# Side-chain changes in a minibinder against GrdX

The target was the GrdX protein from Clostridiaceae.

Target sequence: MIERLFMVTNNPMSYEKFKESYRVIYIDGKMEDVYNRVRDEIHGGHKLLTHPLMGSVKPNETPYRTICVSEEKVKGTDADSVLLMENCIMTLRKFLSISPLPQYPESTLNDFQVIDYDLINHALE

Starting binder sequence: VNYFDPEDEEFFAFLREEFGAEADRAIDEIDRLYRRVGDPNAPIIVRAAIFARGFRFLATSGAERRLGLRRRR

Modelled complex:
């Protein structure tokens, strides 16, 4: 059973396609900016509903991430979500320290948008 | 030919810790798809499509796991 959810994403395609069915917080920024916003929402009491590193490739190889969190808040904070999110932030930073995100042409960026959207859309089915 | 560099192997180690044996199945599927493509220099988007398909395989093990949800509700 899927809880009521909202999304945090830097993917313009995920924003445009999901905003008709869900509340979507659009971040004009990098994957780490999405992670930091989700961490703030978790500390506000929301729970992670998708794994932040569940994506198409290693986190330093794609510019986009879409993350689902619960609309309902828990009392205090959800410890499992806090731990998972911190591990994911540390992992993202580790991979970026090894290799920065490549510069991609616009056509490749658009393809990454489709893949990111499609992965989350299938996860909601 | 080995289609995975040491950085890929580090990422797979993380996935194995997070998802256990189901990560092995997804990684095996990714490896199998790479072998069918047969080009270690394929464009990054082909690589991304292969990984996304492998990760969908994880979602077939149960409804709670399709979203990467926590182990308890």
């Amino acid at each position: 059973m899927i809880e009521r959810l909202f999304m945090v994403t830097n993917n313009p395609m995920s924003y445009e396609k999901f905003k008709e069915s869900y509340r979507v917080i659009y971040i004009d920024g990098k994957m780490e900016d999405v992670y930091n916003r989700v961490r703030d929402e978790i500390h506000g009491g929301h729970k992670l509903l998708t794994h932040p590193l569940m994506g198409s490739v290693k986190p330093n190889e794609t510019p986009y991430r879409t993350i689902c969190v619960s609309e309902e808040k828990v009392k205090g904070t959800d410890a499992d979500s806090v731990l998972l999110m911190e591990n994911c932030i540390m992992t993202l930073r580790k991979f970026l320290s090894i290799s920065p995100l490549p510069q991609y042409p616009e056509s490749t960026l658009n393809d990454f948008q489709v893949i990111d959207y499609d992965l989350i859309n299938h996860a909601l089915e | 030919v080995n289609y995975f560099d040491p950085e890929d192997e580090e990422f797979f180690a993380f996935l194995r810790e997070e998802f256990g044996a189901e990560a092995d199945r997804a990684i095996d599927e990714i490896d199998r798809l790479y072998r069918r493509v047969g080009d270690p220099n394929a464009p990054i988007i082909v690589r991304a499509a292969i990984f996304a398909r492998g990760f969908r395989f994880l979602a077939t093990s149960g409804a709670e796991r399709r979203l990467g949800l926590r182990r308890r509700r």

All structures and effects on binding were predicted computationally rather than measured.

## Round 1: G62→F

The change G62→F, in binder helix 3, ranked better than the start and became the current lead. Glycine had made no lasting contact, whereas the ring rested against target L49, T50, H51 and L84, probably burying surface left uncovered before. Nearby, binder R66 gained hydrogen bonds to target S81 and the L48 backbone.

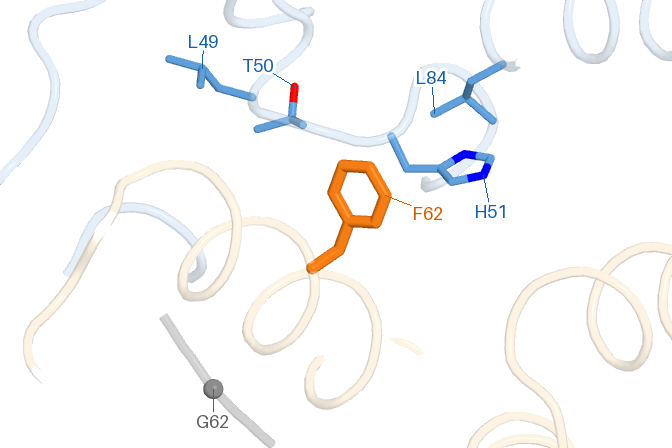
G62→F beside target L49, T50, H51 and L84, with the old residue gray, the new one orange and target residues blue. In every panel, a dashed line is a polar contact in that particular model; only those that persist from model to model count as bonds in the text.

## Round 2: R47→L

R47→L, in helix 3, was predicted to diminish binding and was dropped. Arginine had formed a salt bridge with target E61, despite lying near the positive K58. Leucine only grazed target V57, apparently too little to compensate.

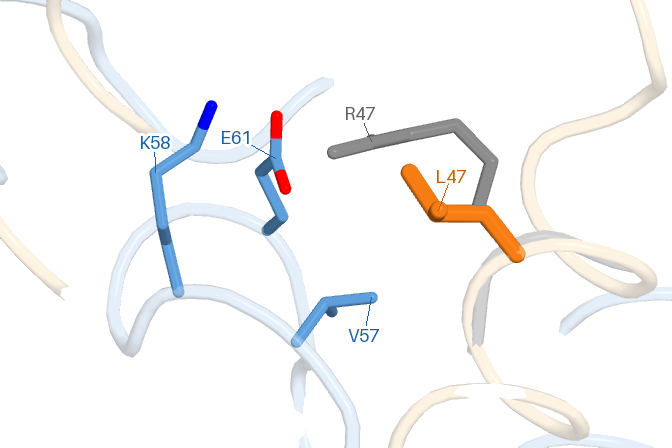
R47→L with target V57, K58 and E61.

## Round 3: F11→W and A59→Q

Together, F11→W in helix 1 and A59→Q in helix 3 were predicted to boost binding, and both were kept. Tryptophan retained contact with target K58, P59 and F95, reached L53 and V57, and hydrogen-bonded to the S56 backbone, which a phenylalanine ring cannot do.

Alanine had touched target M54 and L119; glutamine lay against T50, H51, M54 and A123 and hydrogen-bonded to the H51 and M54 backbones. Both changes plausibly secured the same target loop, but their contributions could not be separated.

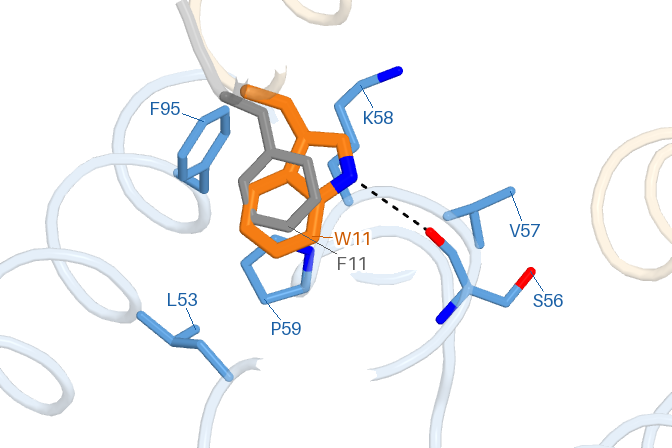
F11→W among target L53, S56, V57, K58, P59 and F95.

## Round 4: Y34→L

Y34→L, in helix 2, ranked better and joined the current lead. Neither residue made sustained contact with the target. Elsewhere, binder R47 lost both its salt bridge with target E61 and its proximity to K58. The contacts did not explain the improvement.

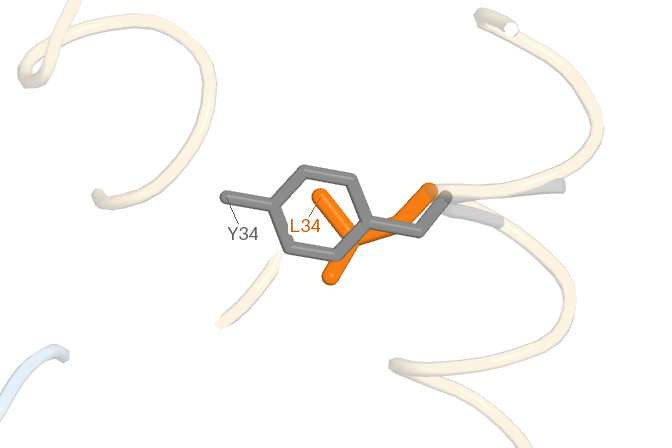
Y34→L, with no target residue near enough to draw.

## Round 5: I44→M and R56→L

The variant carrying I44→M and R56→L, both in helix 3, was expected to be a weaker binder and was set aside. Methionine kept target Y104 but exchanged F112 for V57 and E61, while leucine kept target H122 and added L119. Losing the aromatic partner or arginine's charge may have mattered, but neither change was tested alone.

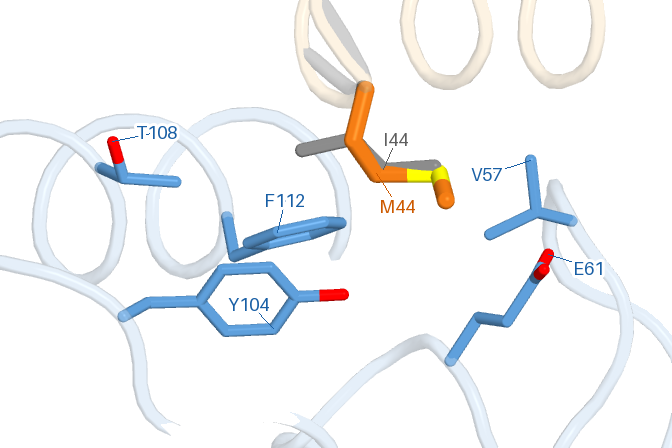
I44→M with target V57, E61, Y104, T108 and F112.

## Round 6: D8→F

D8→F, in helix 1, ranked far worse than the current lead. Aspartate, though close to target E61, had formed a salt bridge with K58; phenylalanine merely leaned on that lysine. Binder W11, A48 and A52 also lost their hydrogen bonds to target S56, suggesting that the lost charge or added bulk disturbed the fit around this loop.

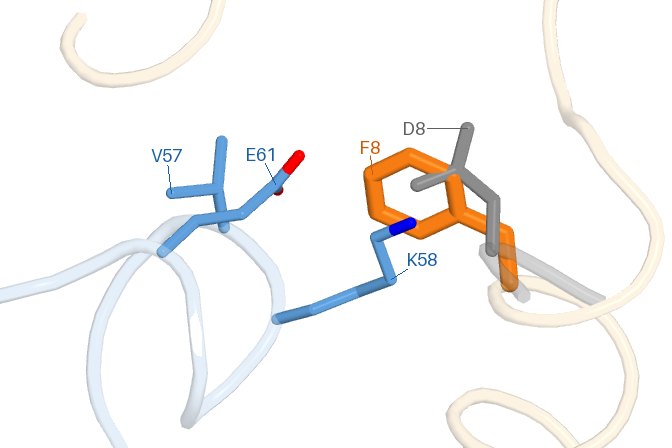
D8→F near target V57, K58 and E61.

## Round 7: L69→Y

L69→Y, in the binder's C-terminal loop, left the ranking about the same and was not adopted. Both side chains touched target I2, and the larger ring found no additional partner.

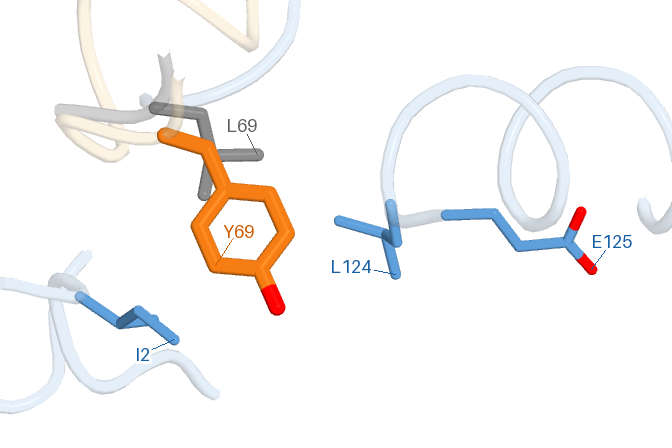
L69→Y with target I2, L124 and E125.

## Round 8: F14→N and F51→I

Combining F14→N in helix 1 with F51→I in helix 3 was predicted to diminish binding sharply, and neither was kept. Asparagine retained target L53 and hydrogen-bonded to N87, but gave up H51 and T91. Isoleucine held target S56 but lost V57, and binder W11 lost its hydrogen bond to target S56. Removing two rings probably loosened the interface, though the share of each was unresolved.

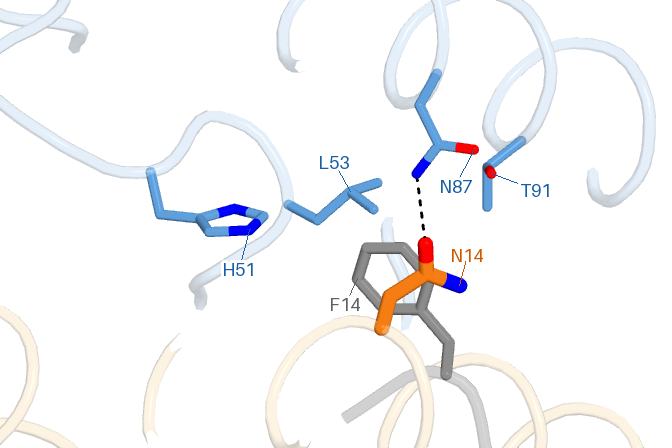
F14→N with target H51, L53, N87 and T91.

## Round 9: L15→V

With L15→V in helix 1, the design was expected to be a stronger binder and became the current lead. Leucine had rested on target M54, which the shorter valine scarcely reached. Binder L69 gained contact with target L124, while binder E10 lost its salt bridge to target K94. These mixed shifts offered no clear explanation.

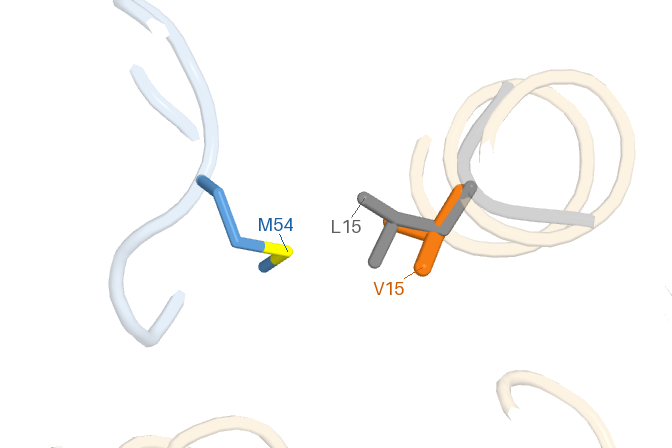
L15→V beside target M54.

## Round 10: E7→N and A48→Y

E7→N in helix 1 and A48→Y in helix 3 together ranked far worse and were discarded. Asparagine lost glutamate's hydrogen bond to target N60 and only brushed K58 and I98. Tyrosine hydrogen-bonded to target E61, but alanine's backbone bond to target S56 disappeared. Binder W11 also lost its bond to that serine, and binder I44 left target Y104 and F112. Crowding by tyrosine was plausible, although E7→N could also have been responsible.

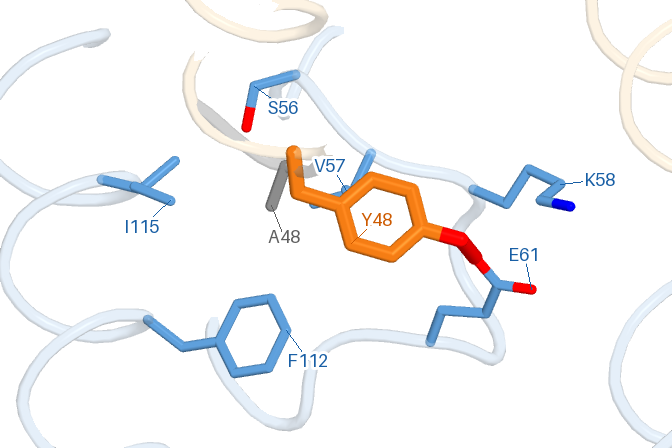
A48→Y among target S56, V57, K58, E61, F112 and I115.

## Round 11: F62→Y

Predicted binding was essentially unchanged by F62→Y in helix 3, so phenylalanine stayed. Both rings met target L49, T50, H51 and L84, suggesting that the ring mattered and the hydroxyl was simply tolerated.

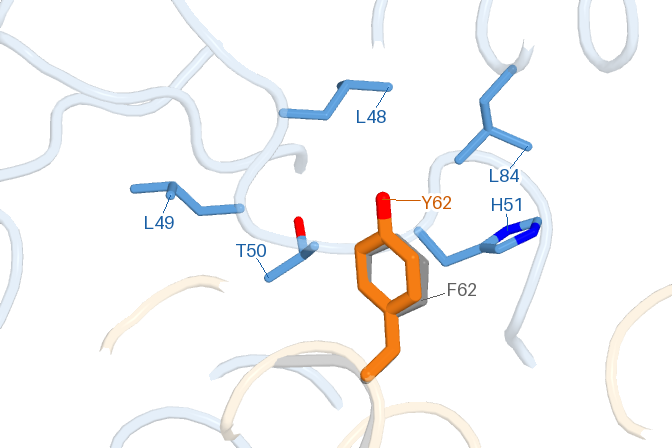
F62→Y with target L48, L49, T50, H51 and L84.

## Round 12: T60→W

T60→W, in helix 3, ranked level with the current lead and was not retained. Despite its size, tryptophan touched only target A123, as threonine had.

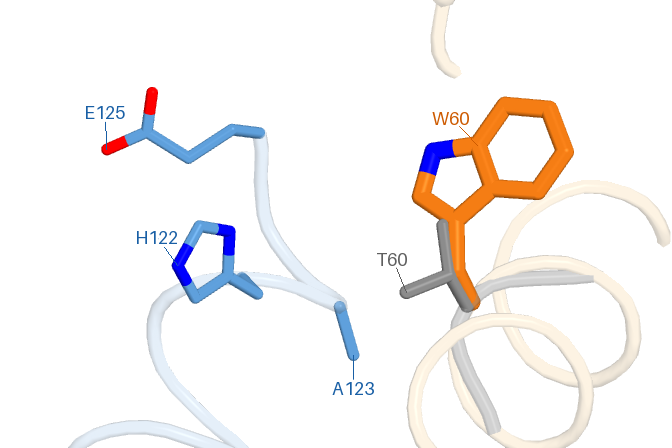
T60→W near target H122, A123 and E125.

## Round 13: A52→S

A52→S, in helix 3, made little difference to the ranking, and alanine remained. Both small residues skimmed target G55, S56, I115 and L119, and the hydroxyl gained no hydrogen bond across the interface.

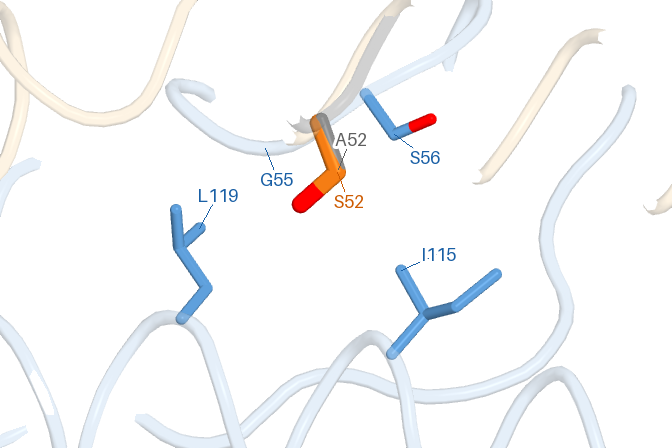
A52→S with target G55, S56, I115 and L119.

## Round 14: W11→E

W11→E, in helix 1, was expected to give a much weaker binder and was rejected. Glutamate still touched target K58 and F95 but lost L53, V57, P59 and the S56 backbone bond. It formed no salt bridge with the lysine, so this site appeared to favor a broad aromatic surface over complementary charge.

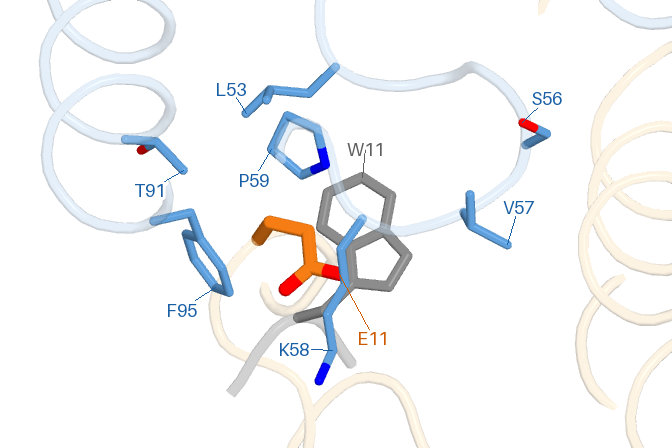
W11→E among target L53, S56, V57, K58, P59, T91 and F95.

## Round 15: L69→M

The loop change L69→M ranked about the same and was not carried forward. Methionine kept target I2 but lost L124, while binder R56 gained a hydrogen bond to target H122. As with tyrosine, the exact shape here seemed unimportant.

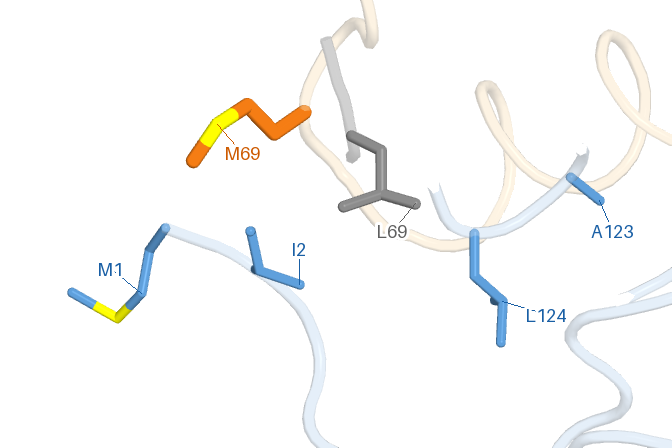
L69→M with target M1, I2, A123 and L124.

## Round 16: F14→T

F14→T, in helix 1, had little predicted effect on binding, and the current lead stood. The ring had covered target H51, L53 and T91, whereas threonine made only glancing contacts. A restored salt bridge between binder E10 and target K94 may have compensated. The ring therefore seemed dispensable, pointing to F51→I, asparagine specifically, or their combination as the problem in round 8.

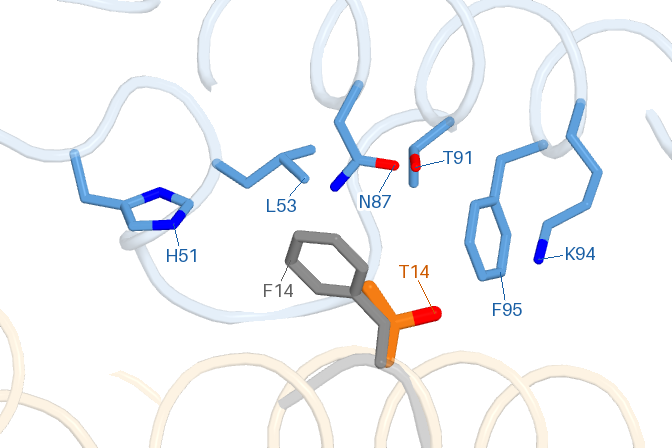
F14→T with target H51, L53, N87, T91, K94 and F95.

## Round 17: F19→L

F19→L, in helix 1, ranked worse and was dropped. Phenylalanine had spanned target H51 and M54, but leucine reached only M54, with which binder F55 also lost contact. The ring probably supported the packing around both target residues.

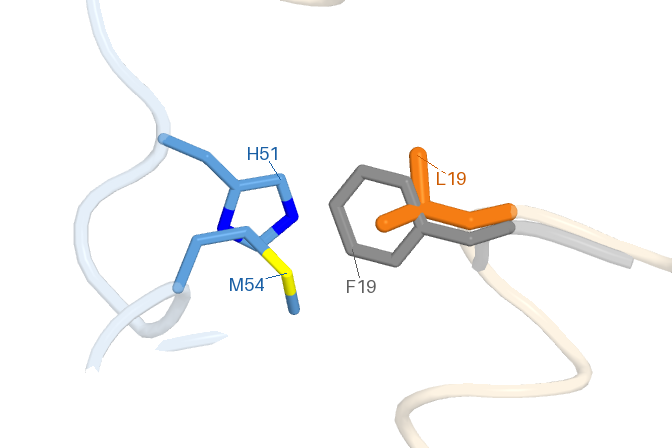
F19→L beside target H51 and M54.

## Round 18: T60→S

The ranking held steady with T60→S in helix 3, and threonine was retained. Serine preserved the contact with target A123, as tryptophan had, suggesting a peripheral position indifferent to size.

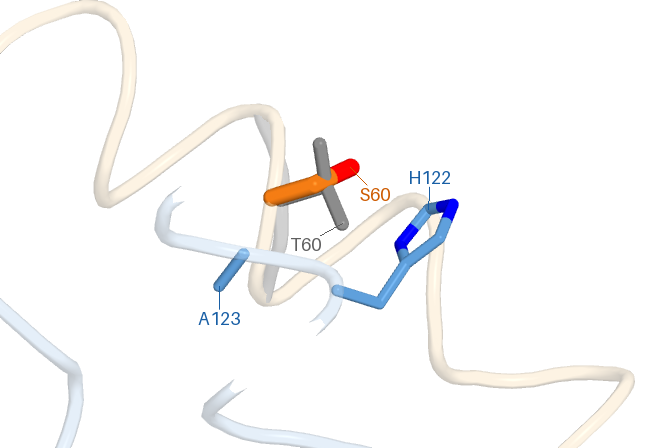
T60→S near target H122 and A123.

## The best design and what the predictions favored

The design from round 9 was best overall. Carrying F11→W, L15→V, Y34→L, A59→Q and G62→F, it ranked far better than the start, and its interface was predicted with confidence.

Final sequence: VNYFDPEDEEWFAFVREEFGAEADRAIDEIDRLLRRVGDPNAPIIVRAAIFARGFRFLQTSFAERRLGLRRRR

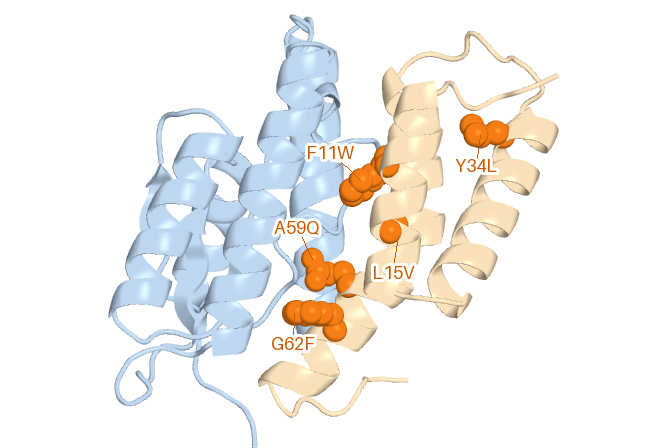
The final complex, with the target pale blue, the binder pale orange and side chains differing from the start as orange spheres.

The predictions favored a binder that covered the target loop from L49 to K58 with aromatic side chains and hydrogen-bonded to its backbone. On the binder, this meant tryptophan at 11, phenylalanine at 19, and phenylalanine or tyrosine at 62. Glutamine at 59 added backbone bonds, although its benefit was never isolated. Aspartate at 8 suited target K58, and arginine outranked leucine at 47, even though its salt bridge did not persist.

Paired changes argued more tentatively for keeping binder E7, I44, F51, R56 and a small residue at 48. Valine at 15 and leucine at 34 were favored without an evident reason, while positions 52, 60 and 69 tolerated the alternatives tried and 14 accepted threonine. The changes most to be avoided were D8→F, W11→E, F14→N with F51→I, and E7→N with A48→Y: each of these large predicted losses coincided with losing the hydrogen bond from binder position 11 to the backbone of target S56.